A surface that mixes acidic side chains, hydrophobic residues and exposed backbone asks a binder to bury nonpolar atoms without stranding polar ones. That was the problem posed by this site on an archaeal HicB family antitoxin, from a type II toxin-antitoxin system. All structures and effects described here were computed, and none was measured.

Target sequence: MSKFTAYIERDPETGFYVAVVPGIPGAHTQAETLDELQKNITEVVELCIGEMDPRTRKLLPEFIGIQQIEVSV

Starting design, an 88-residue minibinder: MKKSREIVKAVIQRMSEINTPNPPGQVRTIEEMVEAVVEIAGDDPDAEELVEEVREILEEARENPRQASKLMLKVLKAAVKFERESDQ

The predicted pose of the binder on its target:
Amino acid sequence: MSKFTAYIERDPETGFYVAVVPGIPGAHTQAETLDELQKNITEVVELCIGEMDPRTRKLLPEFIGIQQIEVSV
Amino acid sequence: MKKSREIVKAVIQRMSEINTPNPPGQVRTIEEMVEAVVEIAGDDPDAEELVEEVREILEEARENPRQASKLMLKVLKAAVKFERESDQ
């Protein structure tokens, strides 16, 4: 079982949750609840990875972390 | 490359042109996905049900544009199901 990191946002206009998995082409989806989103993003990643050739799959970027930055705006 | 596999790769390619979680214009992306399915399928009788299904999903997306990202997943699922059935 492999782990992937999803970036999740809430659309303020609809209230829907949207997710993307950086580094996997096509790996994005949405749902009305976080539980549904977890199911949807898991499924889309499995489908996208399943269509990826093994050599490309081995070259996927390594997750190192997430860091918040503070800027003057 | 098998037609069914070509279809799945084309669907994923259109989805990968979206580079943010919630971009505008996602119904147009579904239109492009469906156009690719129809073009690659051609007159193949084995793909008739797939073509019909993805056209129905496009109509659903036009009626429910705020659900377009979820409906893209439905198109991808339909294409992958067709690929798996073609491999049997």

The binder approached mainly through helix 1, the loop after it and helix 4. Each round applied swaps to the current lead, initially the starting design, and was judged against it.

Round 1 combined R66F+V80K in helix 4. Arg66 had rested on target Thr14 and hydrogen-bonded through its backbone to Gln30, while Val80 lay against target Leu47. With these swaps introduced, predicted affinity fell sharply, and no reliable pose emerged. A charge beside Leu47 may have been costly, but the two effects could not be separated.

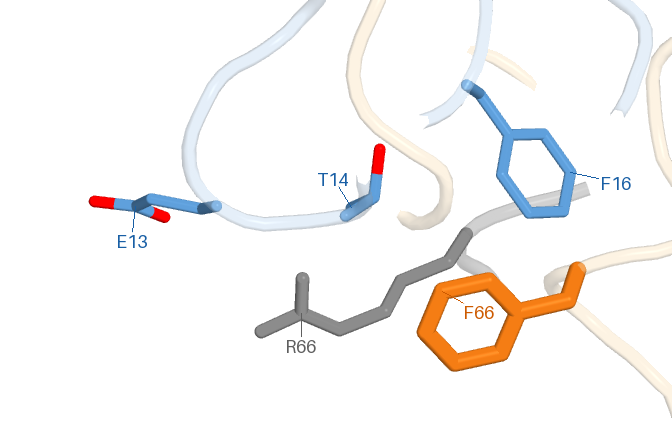
R66F near target Glu13, Thr14 and Phe16, with the old side chain gray, the new one orange and target residues blue. Only one of the repeated predictions is pictured each time, with dashes for its possible hydrogen bonds; the text goes by what most predictions agree on, which may be fewer bonds.

Round 2 tested N22M+A68Y. Loop residue Asn22 had hydrogen-bonded to target Asp11 and touched Val18; Ala68 in helix 4 only grazed target Gln30. Once the pair was introduced, the modelled interaction weakened. The binder had no dependable placement, and either the loss of a polar group or the added bulk could have been responsible.

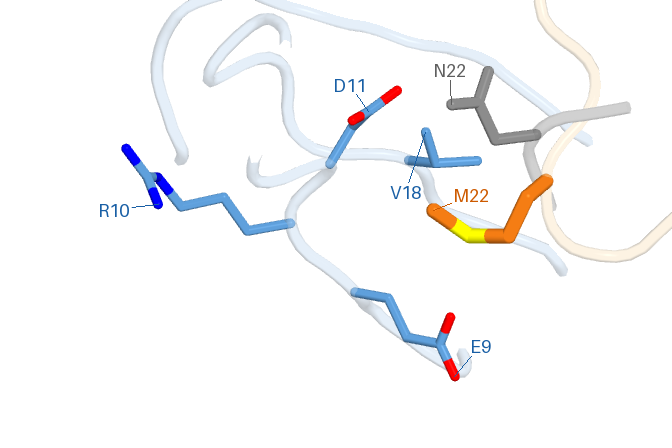
N22M with target Glu9, Arg10, Asp11 and Val18.

Round 3 made S16A in helix 1, where serine lay against target Pro25. Predicted binding stayed put. Alanine kept the contact, suggesting that the hydroxyl contributed little, and the starting design remained the current lead.

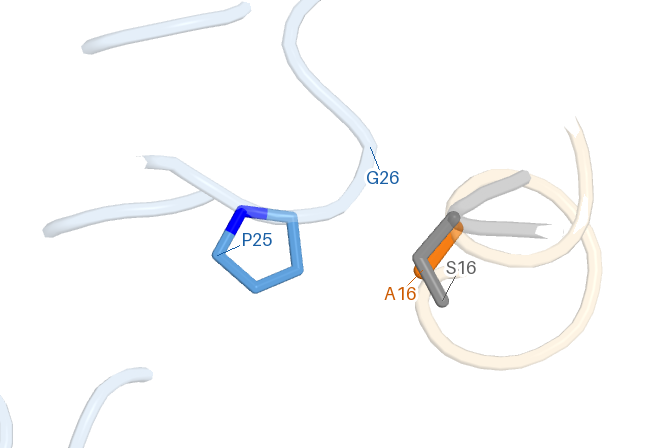
S16A beside target Pro25 and Gly26.

Round 4 introduced K70T, replacing a helix 4 lysine that touched target Gln30 and formed a salt bridge with Glu36. The binder's computed hold was essentially unchanged. Threonine only brushed Glu36 and Asn40, so the salt bridge appeared dispensable, although contacts also shifted elsewhere. The swap was not kept.

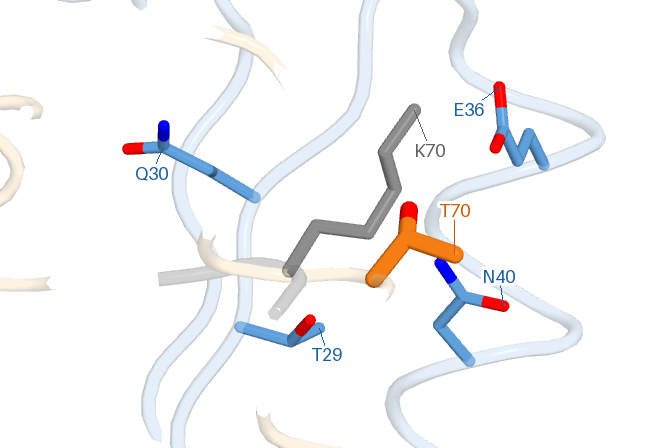
K70T with target Thr29, Gln30, Glu36 and Asn40.

Round 5 paired R5A+S16N in helix 1. Arg5 had scarcely reached target Glu51, and Ser16 sat on Pro25. Predicted affinity held steady. Ala5 made no lasting contact, while Asn16 stayed on Pro25 and added a hydrogen bond to the target's Gly26 backbone. That bond brought no evident net gain, and neither swap was retained.

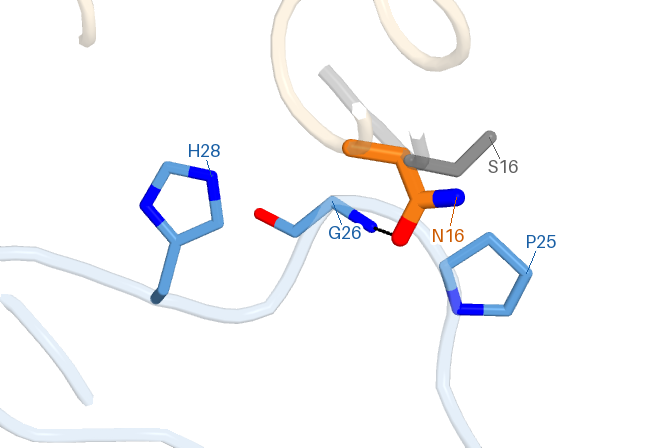
S16N near target Pro25, Gly26 and His28.

Round 6 made V8E, at a helix 1 valine nestled against target Glu51. Once it was introduced, the modelled interaction weakened greatly, leaving no trustworthy pose. The likely cause was loss of a compact nonpolar contact, perhaps compounded by repulsion between the two carboxylates.

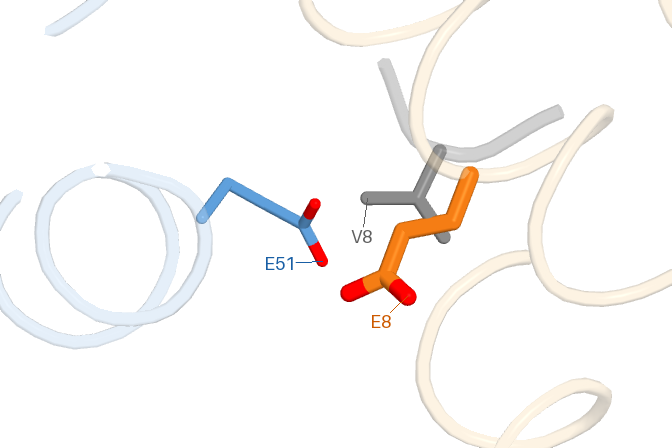
V8E beside target Glu51.

Round 7 tested N19K, at a loop asparagine with no persistent target contact. Predicted binding went up, and this design became the current lead. Lys19 was no more engaged, but binder Ile12 gained contact with target Pro25, Arg66 with Phe16, and the Pro21 backbone with Gln30, while other contacts lapsed. Similar shifts had accompanied neutral rounds, so they did not explain the gain; added positive charge near an acidic target was one possibility.

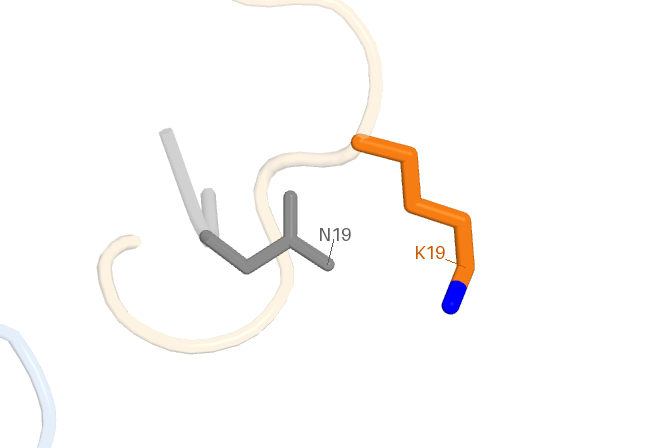
N19K, with the old binder laid onto the new pose and no target residue close enough to draw.

Round 8 introduced M15K in helix 1, where methionine hydrogen-bonded through its backbone to target His28. The binder's computed hold tightened markedly, and the swap was carried forward. Lys15 preserved that bond, lay along Gly26 and His28, and added side-chain hydrogen bonds to the backbone of both. Lysine probably suited the spot because its long chain could pack while delivering an amino group to backbone carbonyls.

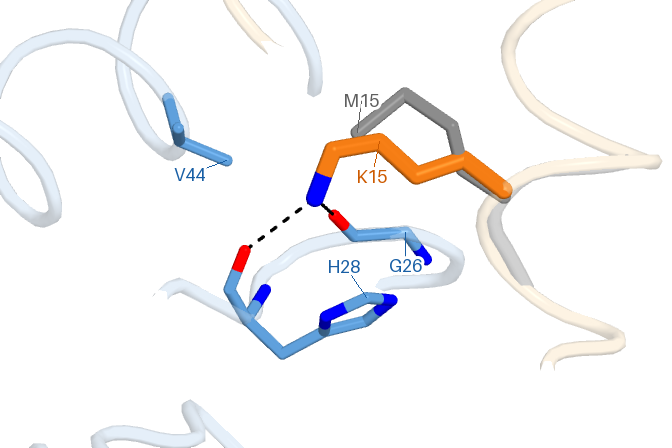
M15K with target Gly26, His28 and Val44.

Round 9 combined K9Q+K77R. In the current lead, Lys9 of helix 1 had no stable target contact, while Lys77 of helix 4 lay against target Glu43 and formed a salt bridge with it. Predicted affinity rose, and both swaps were kept. Gln9 hydrogen-bonded to the target's Glu51 backbone, as did binder Arg5, and Arg77 maintained the salt bridge. Better anchoring of helix 1 was plausible, but neither swap could be credited alone.

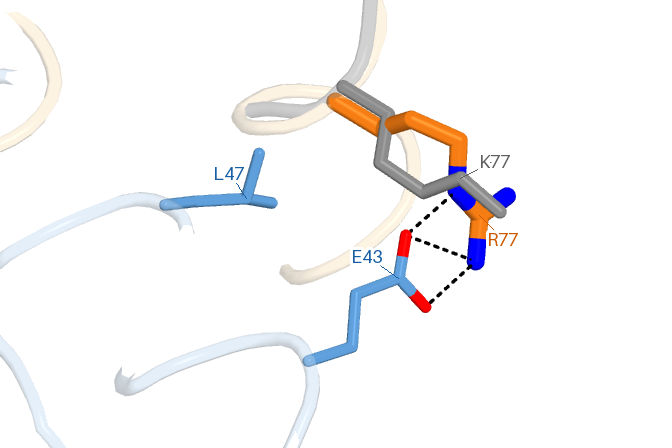
K77R beside target Glu43 and Leu47.

Round 10 made L73P, at a helix 4 leucine spanning target Asn40, Glu43 and Val44. The modelled interaction weakened severely. Proline reached only Val44, and binder Lys15 and Ile18 lost their packing against target His28. The smaller side chain presumably left the patch underfilled, and proline, lacking a backbone NH, may also have distorted the helix.

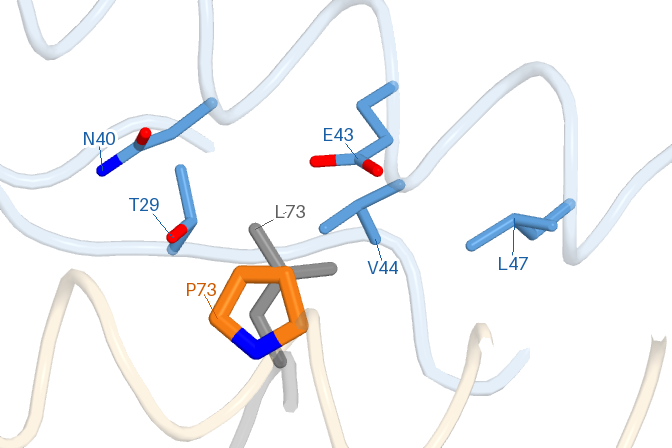
L73P with target Asn40, Glu43, Val44 and neighbouring residues.

Round 11 tested K15F+L73E. Lys15 had bonded to the backbone of target Gly26 and His28, and Leu73 had covered Asn40, Glu43 and Val44. Predicted binding went down steeply, with no credible pose. Phenylalanine could not donate side-chain hydrogen bonds, and glutamate would bring negative charge to Glu43 and hydrophobic Val44; either might have sufficed.

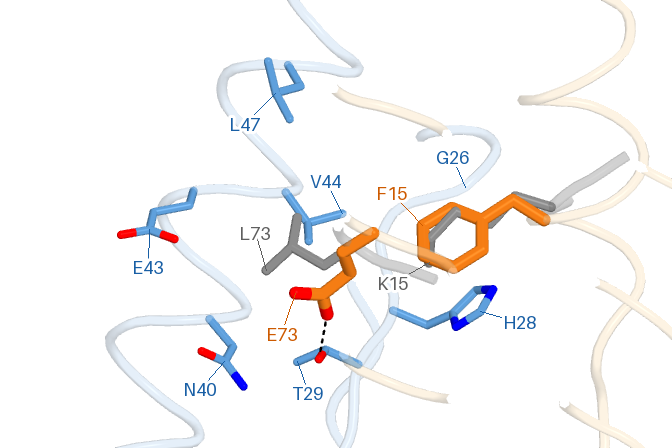
K15F+L73E with target residues including Gly26, His28, Asn40, Glu43 and Val44.

Round 12 introduced R77M, replacing the arginine paired with target Glu43. The binder's computed hold loosened. Methionine still touched Glu43 but could not form a salt bridge, implying that positive charge mattered here, whether lysine or arginine supplied it.

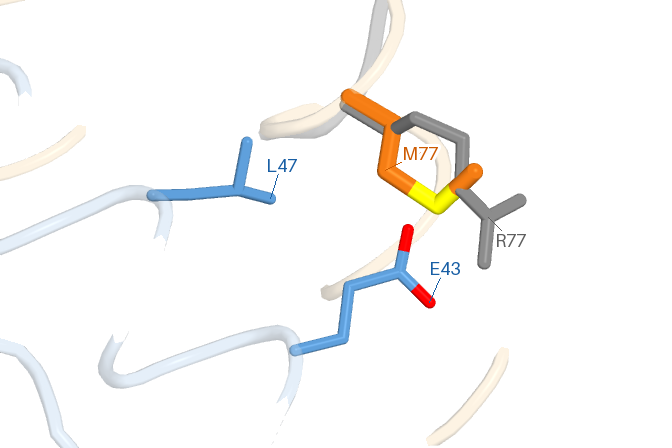
R77M near target Glu43 and Leu47.

Round 13 made V8R, at the valine resting on target Glu51. Predicted affinity fell sharply. Arg8 did form a salt bridge with Glu51, but binder Arg5 lost its own, and both Arg5 and Gln9 lost their hydrogen bonds to that residue's backbone. Since both charges had fared badly, position 8 seemed to need a compact, uncharged side chain that left room for its neighbours.

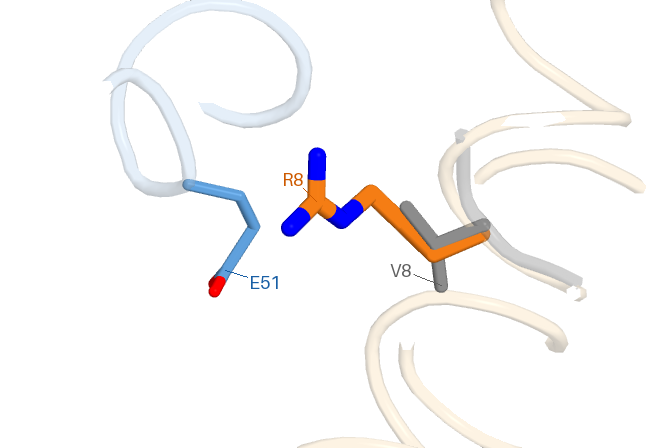
V8R beside target Glu51.

Round 14 tested K15L, exchanging the lysine that packed and hydrogen-bonded at target Gly26 and His28. The modelled interaction weakened greatly. Leucine touched only Gly26, and a new hydrogen bond from binder Ser16 to that residue's backbone evidently did not compensate. As with methionine, a nonpolar side chain appeared a poor substitute for the amino group.

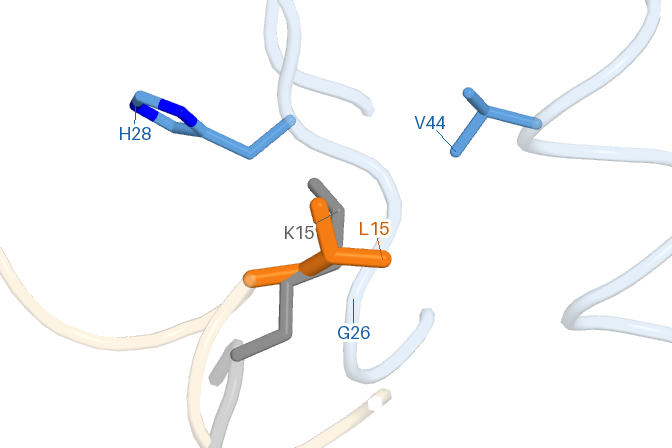
K15L with target Gly26, His28 and Val44.

Round 15 introduced M72I in helix 4, where methionine only skimmed target His28. Predicted binding went down. Isoleucine made no consistent target contact, and binder Lys15 and Ile18 no longer packed on His28. Methionine may have supported those residues indirectly, although the contacts left the cause uncertain.

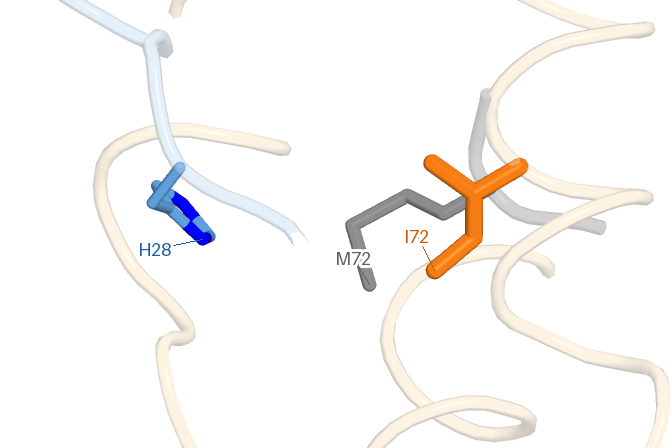
M72I near target His28.

Round 16 made V80T, at a valine then touching target Leu47 and Glu51. The binder's computed hold loosened substantially. Threonine kept both contacts, while bonds to target Gln30 rearranged elsewhere. Because the two side chains are similar in shape, the likely cost was a polar hydroxyl placed against Leu47, consistent with the result for the pair containing V80K.

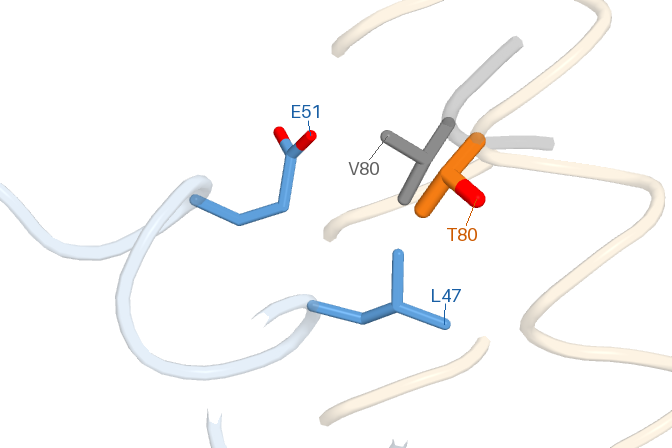
V80T with target Leu47 and Glu51.

Round 17 combined K15L+S16A, at the lysine bonded to target Gly26 and His28 and the serine on Pro25. Predicted affinity fell, though less than with K15L alone. Leu15 packed against Gly26 and His28 and kept its backbone bond to His28, while Ala16 stayed on Pro25. Alanine may have let leucine settle better, but lysine's side-chain hydrogen bonds were still missing.

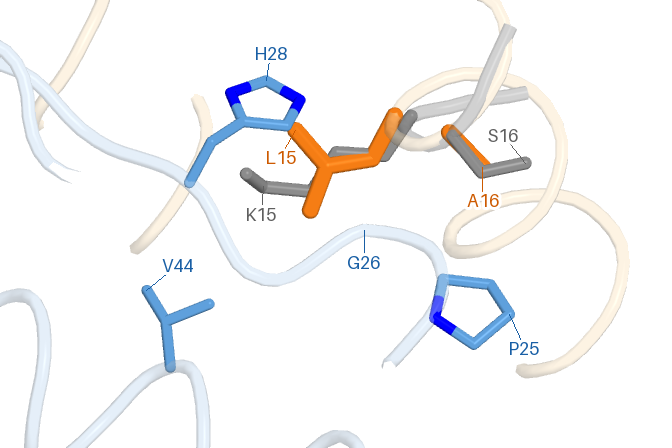
K15L+S16A with target Pro25, Gly26, His28 and Val44.

The best design overall was therefore that of round 9, carrying K9Q+M15K+N19K+K77R. It had a confidently modelled interface and was predicted to bind far better than the start.

Final design: MKKSREIVQAVIQRKSEIKTPNPPGQVRTIEEMVEAVVEIAGDDPDAEELVEEVREILEEARENPRQASKLMLKVLRAAVKFERESDQ

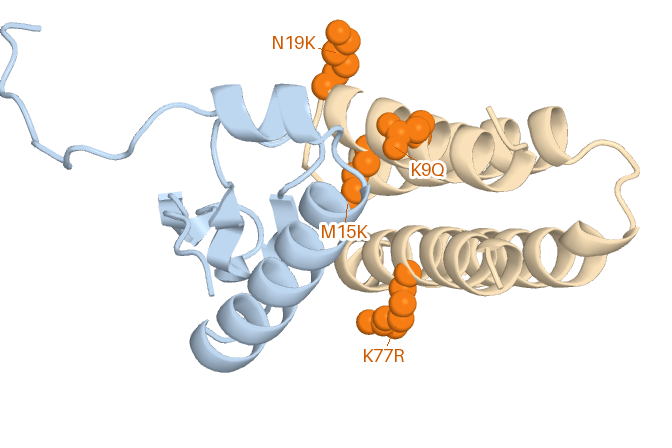
The final complex, with the target pale blue, the binder pale orange and side chains that differ from the start as orange spheres.

The predictions favored a binder that paired hydrogen-bond donors with the target's exposed backbone and met its nonpolar surface with nonpolar side chains. The clearest gain came from binder Lys15, bonding to target Gly26 and His28. At target Glu51 they favored compact Val8, flanked by the donors Arg5 and Gln9. Along helix 4 they favored Leu73 over target Val44, Val80 against Leu47 and a positive residue at position 77 facing Glu43. Lys19 and Met72 were also preferred despite little direct contact, whereas positions 16 and 70 tolerated the changes tried. The changes to avoid, on these predictions, were either charge at position 8, a nonpolar residue at 15 or 77, proline and probably an acid at 73, and a polar side chain at 80.